# Reading a nanobody interface on an ArsR/SmtB transcription factor

Target, an ArsR/SmtB family transcription factor from Bacillaceae (possibly one domain of it): MIEMNKQEQLNVIKKDFIDSQKVLLAIGDETRQAILLVLMETECQTGLRVGEITKQTHLSRPAVSHHLRILREAGIILMRKEGTKNLLHLKRSIMLNIHFYL

Starting nanobody: DVQLVESGGGVVQPGGSLRLSCVASGYTGRFSLMGWYRQAPGKEREKVAHILESGSTGYADSAKGRFTISRDESKNTVYLQMNSLRPEDTAAYYCRAFDLRTRRAYWGQGTLVTVSS

Modelled complex:
Amino acid sequence: MIEMNKQEQLNVIKKDFIDSQKVLLAIGDETRQAILLVLMETECQTGLRVGEITKQTHLSRPAVSHHLRILREAGIILMRKEGTKNLLHLKRSIMLNIHFYL
Amino acid sequence: DVQLVESGGGVVQPGGSLRLSCVASGYTGRFSLMGWYRQAPGKEREKVAHILESGSTGYADSAKGRFTISRDESKNTVYLQMNSLRPEDTAAYYCRAFDLRTRRAYWGQGTLVTVSS
């Protein structure tokens, strides 16, 4: 297997910290927290469409779409296509941890 | 304070049906989501079904095709129609309500469902 030198180990630690910051910044917004809570509460569904998230959060569709993009770019949510539907759902590893912060 | 009160549990033979009800009191708004969970002896509590304010529903795999969740629009009441009951459905069934605005979740005390011959 690959053994990393000290500088390579430090680079991995720095990347993990930066990735953690990205997640923390993405979930630090109250609007994005509301979206995440809706997704958490619907965990037994395969996901929600943007329109459903808009209805549940009472936000405009452009605002929801903007926030969903931020959450996707942070690796917090995934989009899956089911027929003609685009379904947003929490990444499983995130689901197990995120409820402690919200 | 908000209270959720479940009713409709009981003893039924395999293949039978039961209808659970959950009435919220002490709350005049509408919950963002209401749903049902269950916990069998020695097992972790698991989601059974939910219904969103919009009327959209979701079901756990174990409930699909047999259970139907519905909501009374005027009263913050949720129902769970359980058909084709099996011994493995034996559990305490809990109502849950979630209010996105306050970020509060509420649980009922539970109602016992026993499926046995």

The site on the target comprised helical residues from Glu30 to Thr42, a loop stretch from Glu43 to Arg49, and the helical residues Glu52, Gln56 and Thr57. The nanobody's CDR3 lay along the first stretch, while CDR2 faced the loop and the residues beyond it. Numbering is sequential along each chain, not an antibody scheme.

Every structure and effect here was computed, and none was measured. Each mutant was compared with the baseline, the best design up to that point.

## CDR2 and CDR1 beside the target loop

Thr57Asp left predicted binding about the same. Both side chains only grazed target Gln45. Nearby, binder Ser56 gained hydrogen bonds to target Gln45 and Glu52, while binder Leu52 and Ser54 lost their contacts with Glu52. These shifts may have cancelled out, and the edit was not kept.

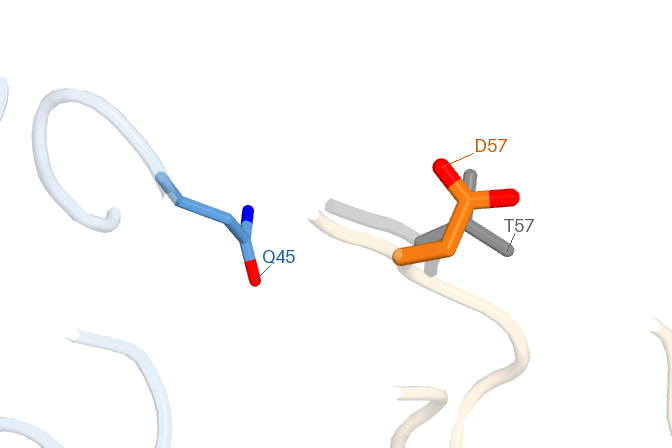
Thr57Asp beside target Gln45, with the old side chain gray, the new one orange and target residues blue. Each close-up shows one of several predicted models, with close polar atoms joined by dashes; the text follows the consensus of the predictions, so the two can differ.

With Leu33Val/Ser56Glu, computed binding went up. Binder Val33 packed against target Glu41, as leucine had. Ser56 had scarcely reached the target, but the longer glutamate made a hydrogen bond to Gln45 and a salt bridge to Arg49, and lay against Glu52 despite their like charges. The new contacts suggest that Glu56 supplied the gain, though it was not tested alone. Both edits entered the baseline.

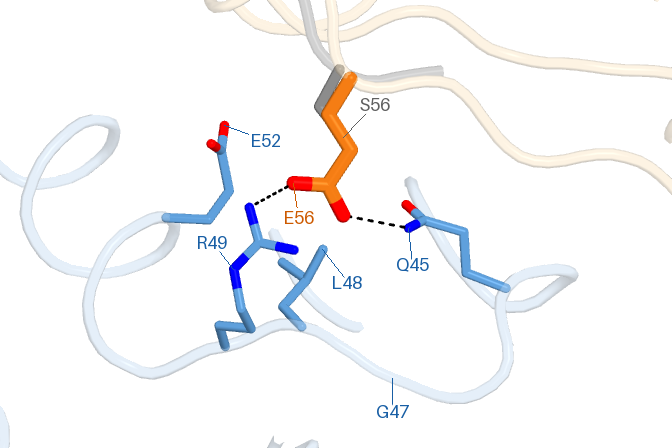
Ser56Glu with target Gln45, Arg49 and Glu52.

## CDR3 on the helix, CDR2 on the loop

Phe98Glu/Leu100Trp made predicted binding much weaker. Binder Phe98 had rested on target Leu37 and Glu41, and Leu100 on the nonpolar patch of Ala34, Leu37 and Val38. The mutant could not be placed reliably, so its contacts were unknown. Glutamate may have been repelled by Glu41, or tryptophan may have been too bulky.

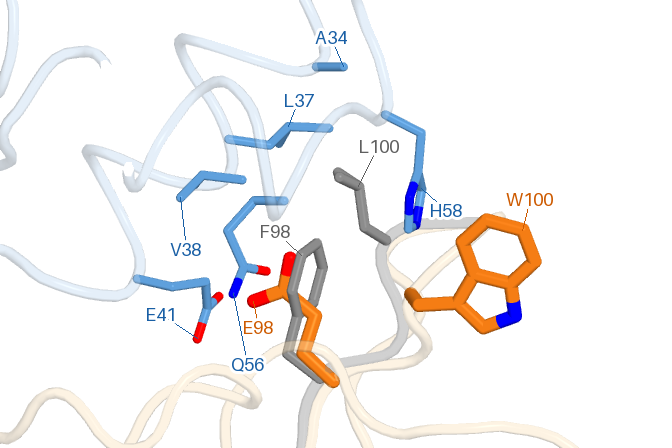
Phe98Glu/Leu100Trp laid onto the baseline pose, with target Ala34, Leu37, Val38 and Glu41.

For Glu56Arg/Leu100Asp, computed binding fell sharply, and no dependable complex emerged. Arginine replaced the salt-bridge partner of target Arg49 with a like charge, while aspartate offered a charge to the nonpolar patch. Either could explain the loss.

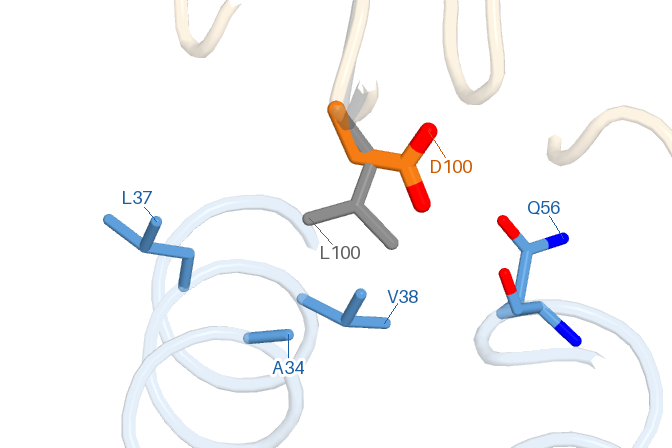
Leu100Asp on the baseline pose, with target Ala34, Leu37 and Val38.

Gly58His/Tyr59Ile was predicted to impair binding severely. Both original residues had only brushed target Cys44, with the glycine also near Gln45, and the mutant's position was uncertain. Such faint contacts did not explain the result, although histidine may have needed more room than glycine left.

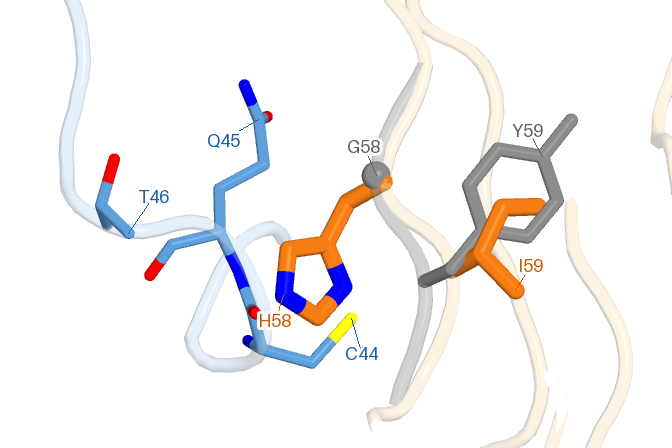
Gly58His/Tyr59Ile on the baseline pose, beside target Cys44, Gln45 and Thr46.

## Polar contacts of CDR3 and CDR2

Predicted binding was far weaker for Ser54Gly/Arg96Trp, which had no trustworthy pose. The edits removed the hydroxyl that bonded to target Glu52 and the positive charge that paired with target Glu41. Their separate costs could not be distinguished.

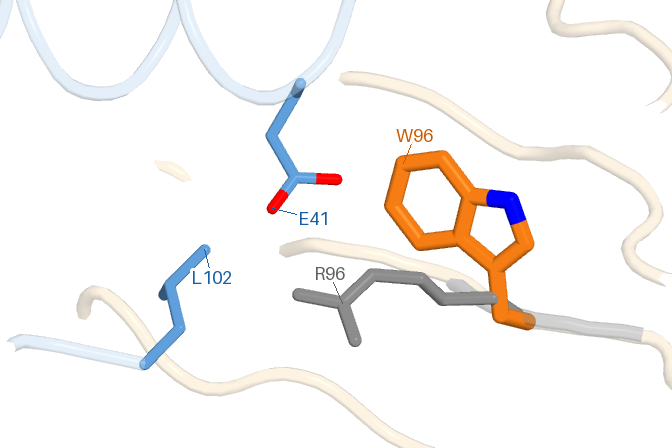
Arg96Trp on the baseline pose, with target Glu41 and Leu102.

Arg103Ala alone sent computed binding steeply down. The binder's arginine had hydrogen-bonded to target Gln33 and the backbone of Glu30 while packing against Leu37. Alanine kept only a glancing contact with Leu37. The position apparently needed arginine's long stem and hydrogen-bonding tip.

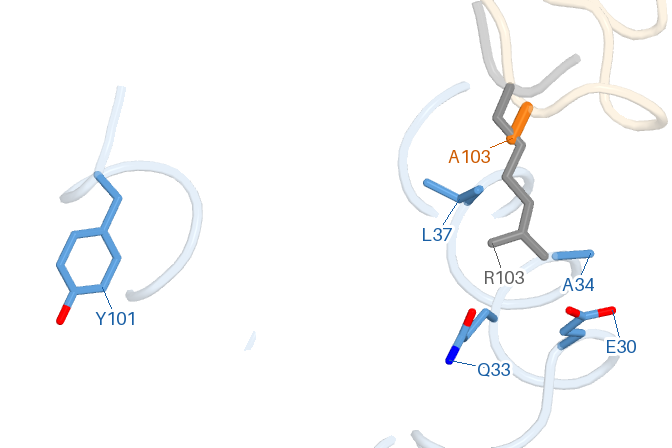
Arg103Ala with target Glu30, Gln33, Ala34 and Leu37.

Arg96Tyr was predicted to impair binding greatly, and left the complex ill defined. Tyrosine can donate a hydrogen bond, but cannot replace the salt bridge to target Glu41. This single edit showed that binder Arg96 mattered in its own right, probably through its charge and shape.

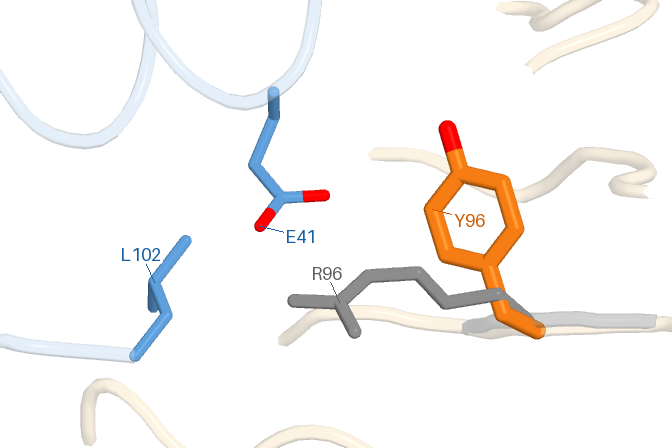
Arg96Tyr on the baseline pose, with target Glu41 and Leu102.

Leu52Phe/Arg103Gln also gave much weaker predicted binding, with no reliable placement. Binder Leu52 had packed against target Thr42 and Glu52, where a ring might not fit. Glutamine, though polar, is shorter than arginine and may have failed to reach target Glu30 and Gln33.

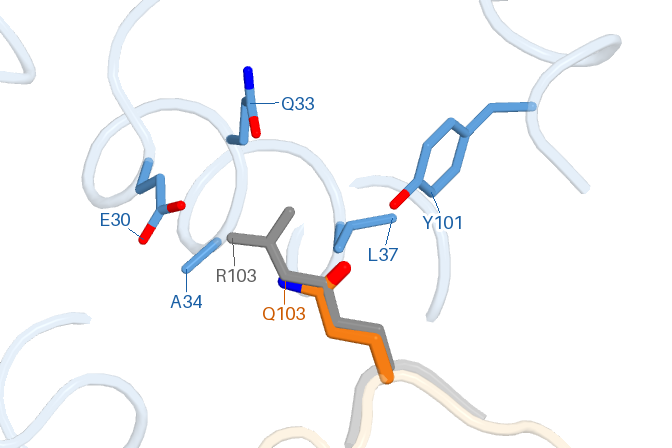
Arg103Gln on the baseline pose, with target Glu30, Gln33 and Leu37.

## CDR2 from Cys44 to Gln56 of the target

Computed binding dropped heavily with Gly58Met, and the pose became uncertain. Binder Gly58 had made only slight contact with target Cys44 and Gln45. As with histidine earlier, a side chain may have crowded that loop or disturbed a backbone shape that suited glycine. A residue can matter while touching very little.

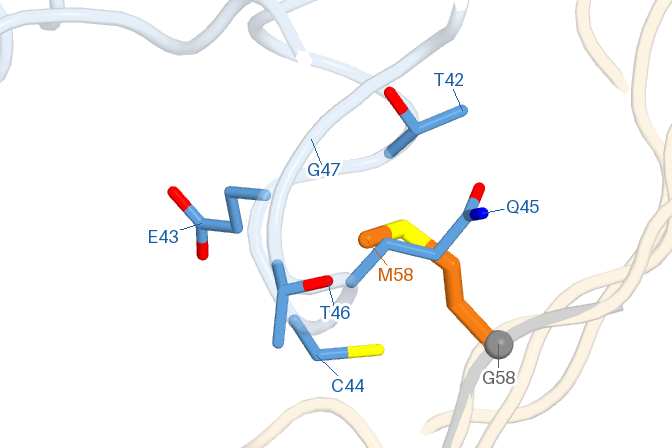
Gly58Met on the baseline pose, beside the target stretch from Thr42 to Gly47.

Glu53Asn made predicted binding stronger. The binder's glutamate had hardly met target Gln56, whereas asparagine hydrogen-bonded to it. An amide can both donate and accept, and shedding a negative charge may also have helped at this acidic site. Binder His50 gained packing against target Cys44, and binder Glu56 against Gln45. Asn53 was carried forward.

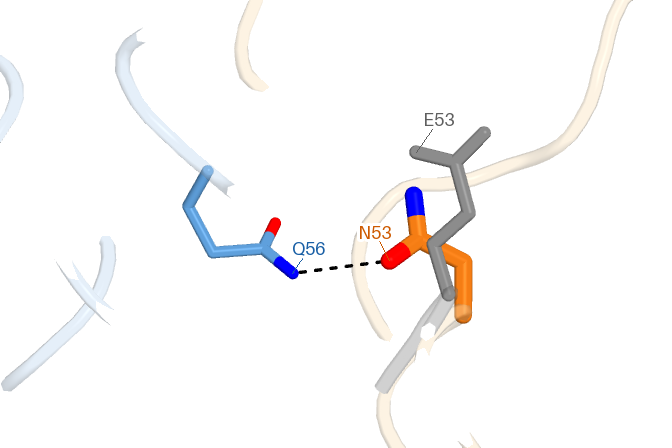
Glu53Asn with target Gln56.

## Packing positions in CDR2 and CDR3

Leu52His/Arg103Phe was predicted to impair binding badly, and no convincing pose was found. Histidine put a polar ring where leucine had fitted against target Thr42, Glu52 and Gln56. Phenylalanine might still have covered target Leu37, but could not make arginine's hydrogen bonds.

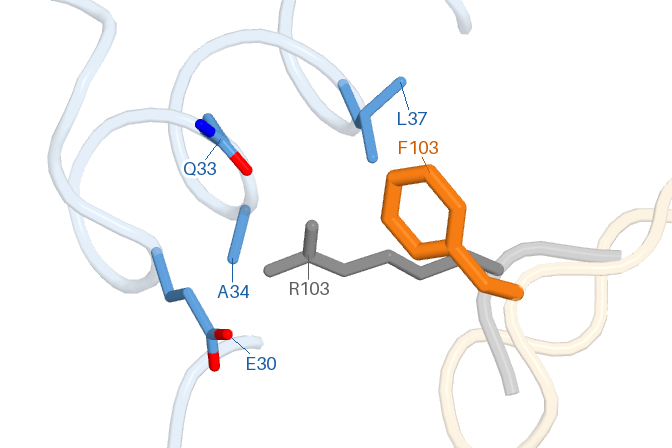
Arg103Phe on the baseline pose, with target Glu30, Gln33, Ala34 and Leu37.

With His50Asn/Phe98Lys, computed binding went far down and the arrangement was again doubtful. Binder His50 had packed against target Thr42, Cys44 and Gln45 and hydrogen-bonded to Gln45, a span that asparagine may not cover. Lysine could in principle pair with target Glu41, but lacked the ring that had rested on Leu37.

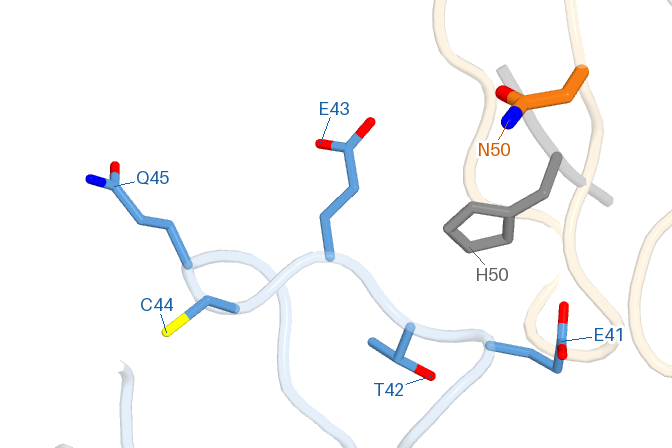
His50Asn with the target stretch from Glu41 to Gln45.

Arg96Lys/Phe98Trp left predicted binding much weaker, without a credible pose, although it preserved both charge and aromatic character. Lysine may have missed the geometry of the salt bridge to target Glu41, or tryptophan may have overfilled the space beside Leu37. Chemically similar replacements are not necessarily interchangeable.

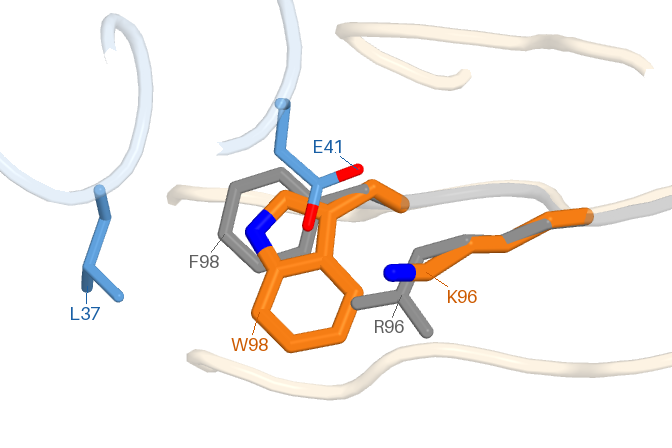
Arg96Lys/Phe98Trp on the baseline pose, with target Leu37 and Glu41.

## Around target Gln56 and Arg49

Ser32Asn/Arg101Lys was predicted to improve binding. Binder Ser32 had only skimmed target Gln56, but asparagine hydrogen-bonded to both its side chain and its backbone. Neither residue at binder position 101 made a lasting contact, and binder Leu100 lost its packing against Gln56. Asn32 was the likelier cause, though the edits were not separated. Both joined the baseline.

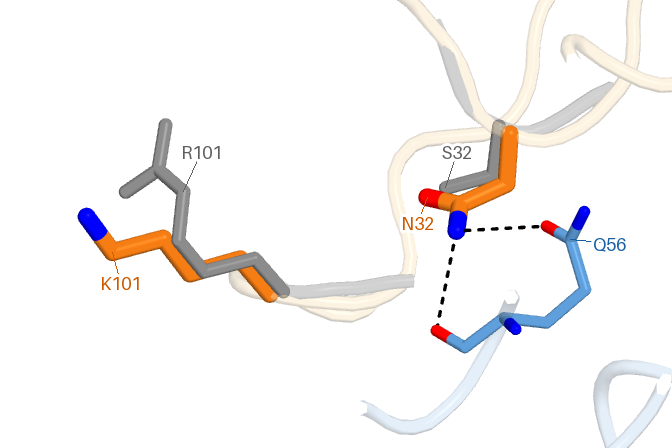
Ser32Asn/Arg101Lys with target Gln56.

Computed binding went down with Glu56Asp/Phe98Met. The shorter aspartate lost the hydrogen bond to target Gln45 and the salt bridge to Arg49, yet stayed near the like charge of Glu52. Methionine kept contact with target Glu41 but lost Leu37. Binder Leu100 regained packing against target Gln56, evidently too little to compensate.

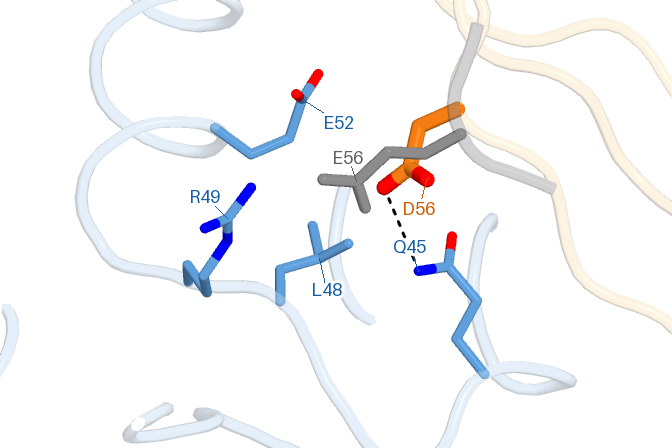
Glu56Asp with target Gln45, Arg49 and Glu52.

## The whole interface

The best design carried Ser32Asn/Leu33Val/Glu53Asn/Ser56Glu/Arg101Lys. Its predicted binding was far stronger than that of the starting nanobody, and its interface was modelled with confidence.

Final nanobody: DVQLVESGGGVVQPGGSLRLSCVASGYTGRFNVMGWYRQAPGKEREKVAHILNSGETGYADSAKGRFTISRDESKNTVYLQMNSLRPEDTAAYYCRAFDLKTRRAYWGQGTLVTVSS

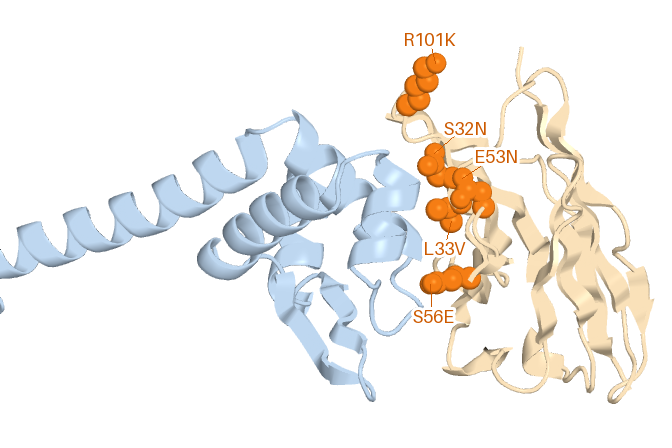
The final complex, with the target pale blue, the binder pale orange and the changed side chains as orange spheres.

The predictions favored keeping CDR3's contacts with the helix: binder Arg96 for target Glu41, Arg103 for Glu30, Gln33 and Leu37, and nonpolar Phe98 and Leu100 around Leu37. Binder His50 and Leu52 packed around target Thr42, Ser54 bonded to Glu52, and the untested framework residue Lys47 bonded to the backbone of Glu41. Evidence for His50, Leu52, Ser54, Phe98 and Leu100 came only from paired edits.

The predicted gains accompanied polar side chains that reached partners previously only grazed: asparagines at binder positions 32 and 53 for target Gln56, and glutamate at binder position 56 for target Gln45 and Arg49. The predictions argued against replacing Arg96 or Arg103 and against a large side chain at binder position 58. More tentatively, they disfavored charge or extra bulk at binder positions 98 and 100, and shortening or reversing the charged side chain at binder position 56.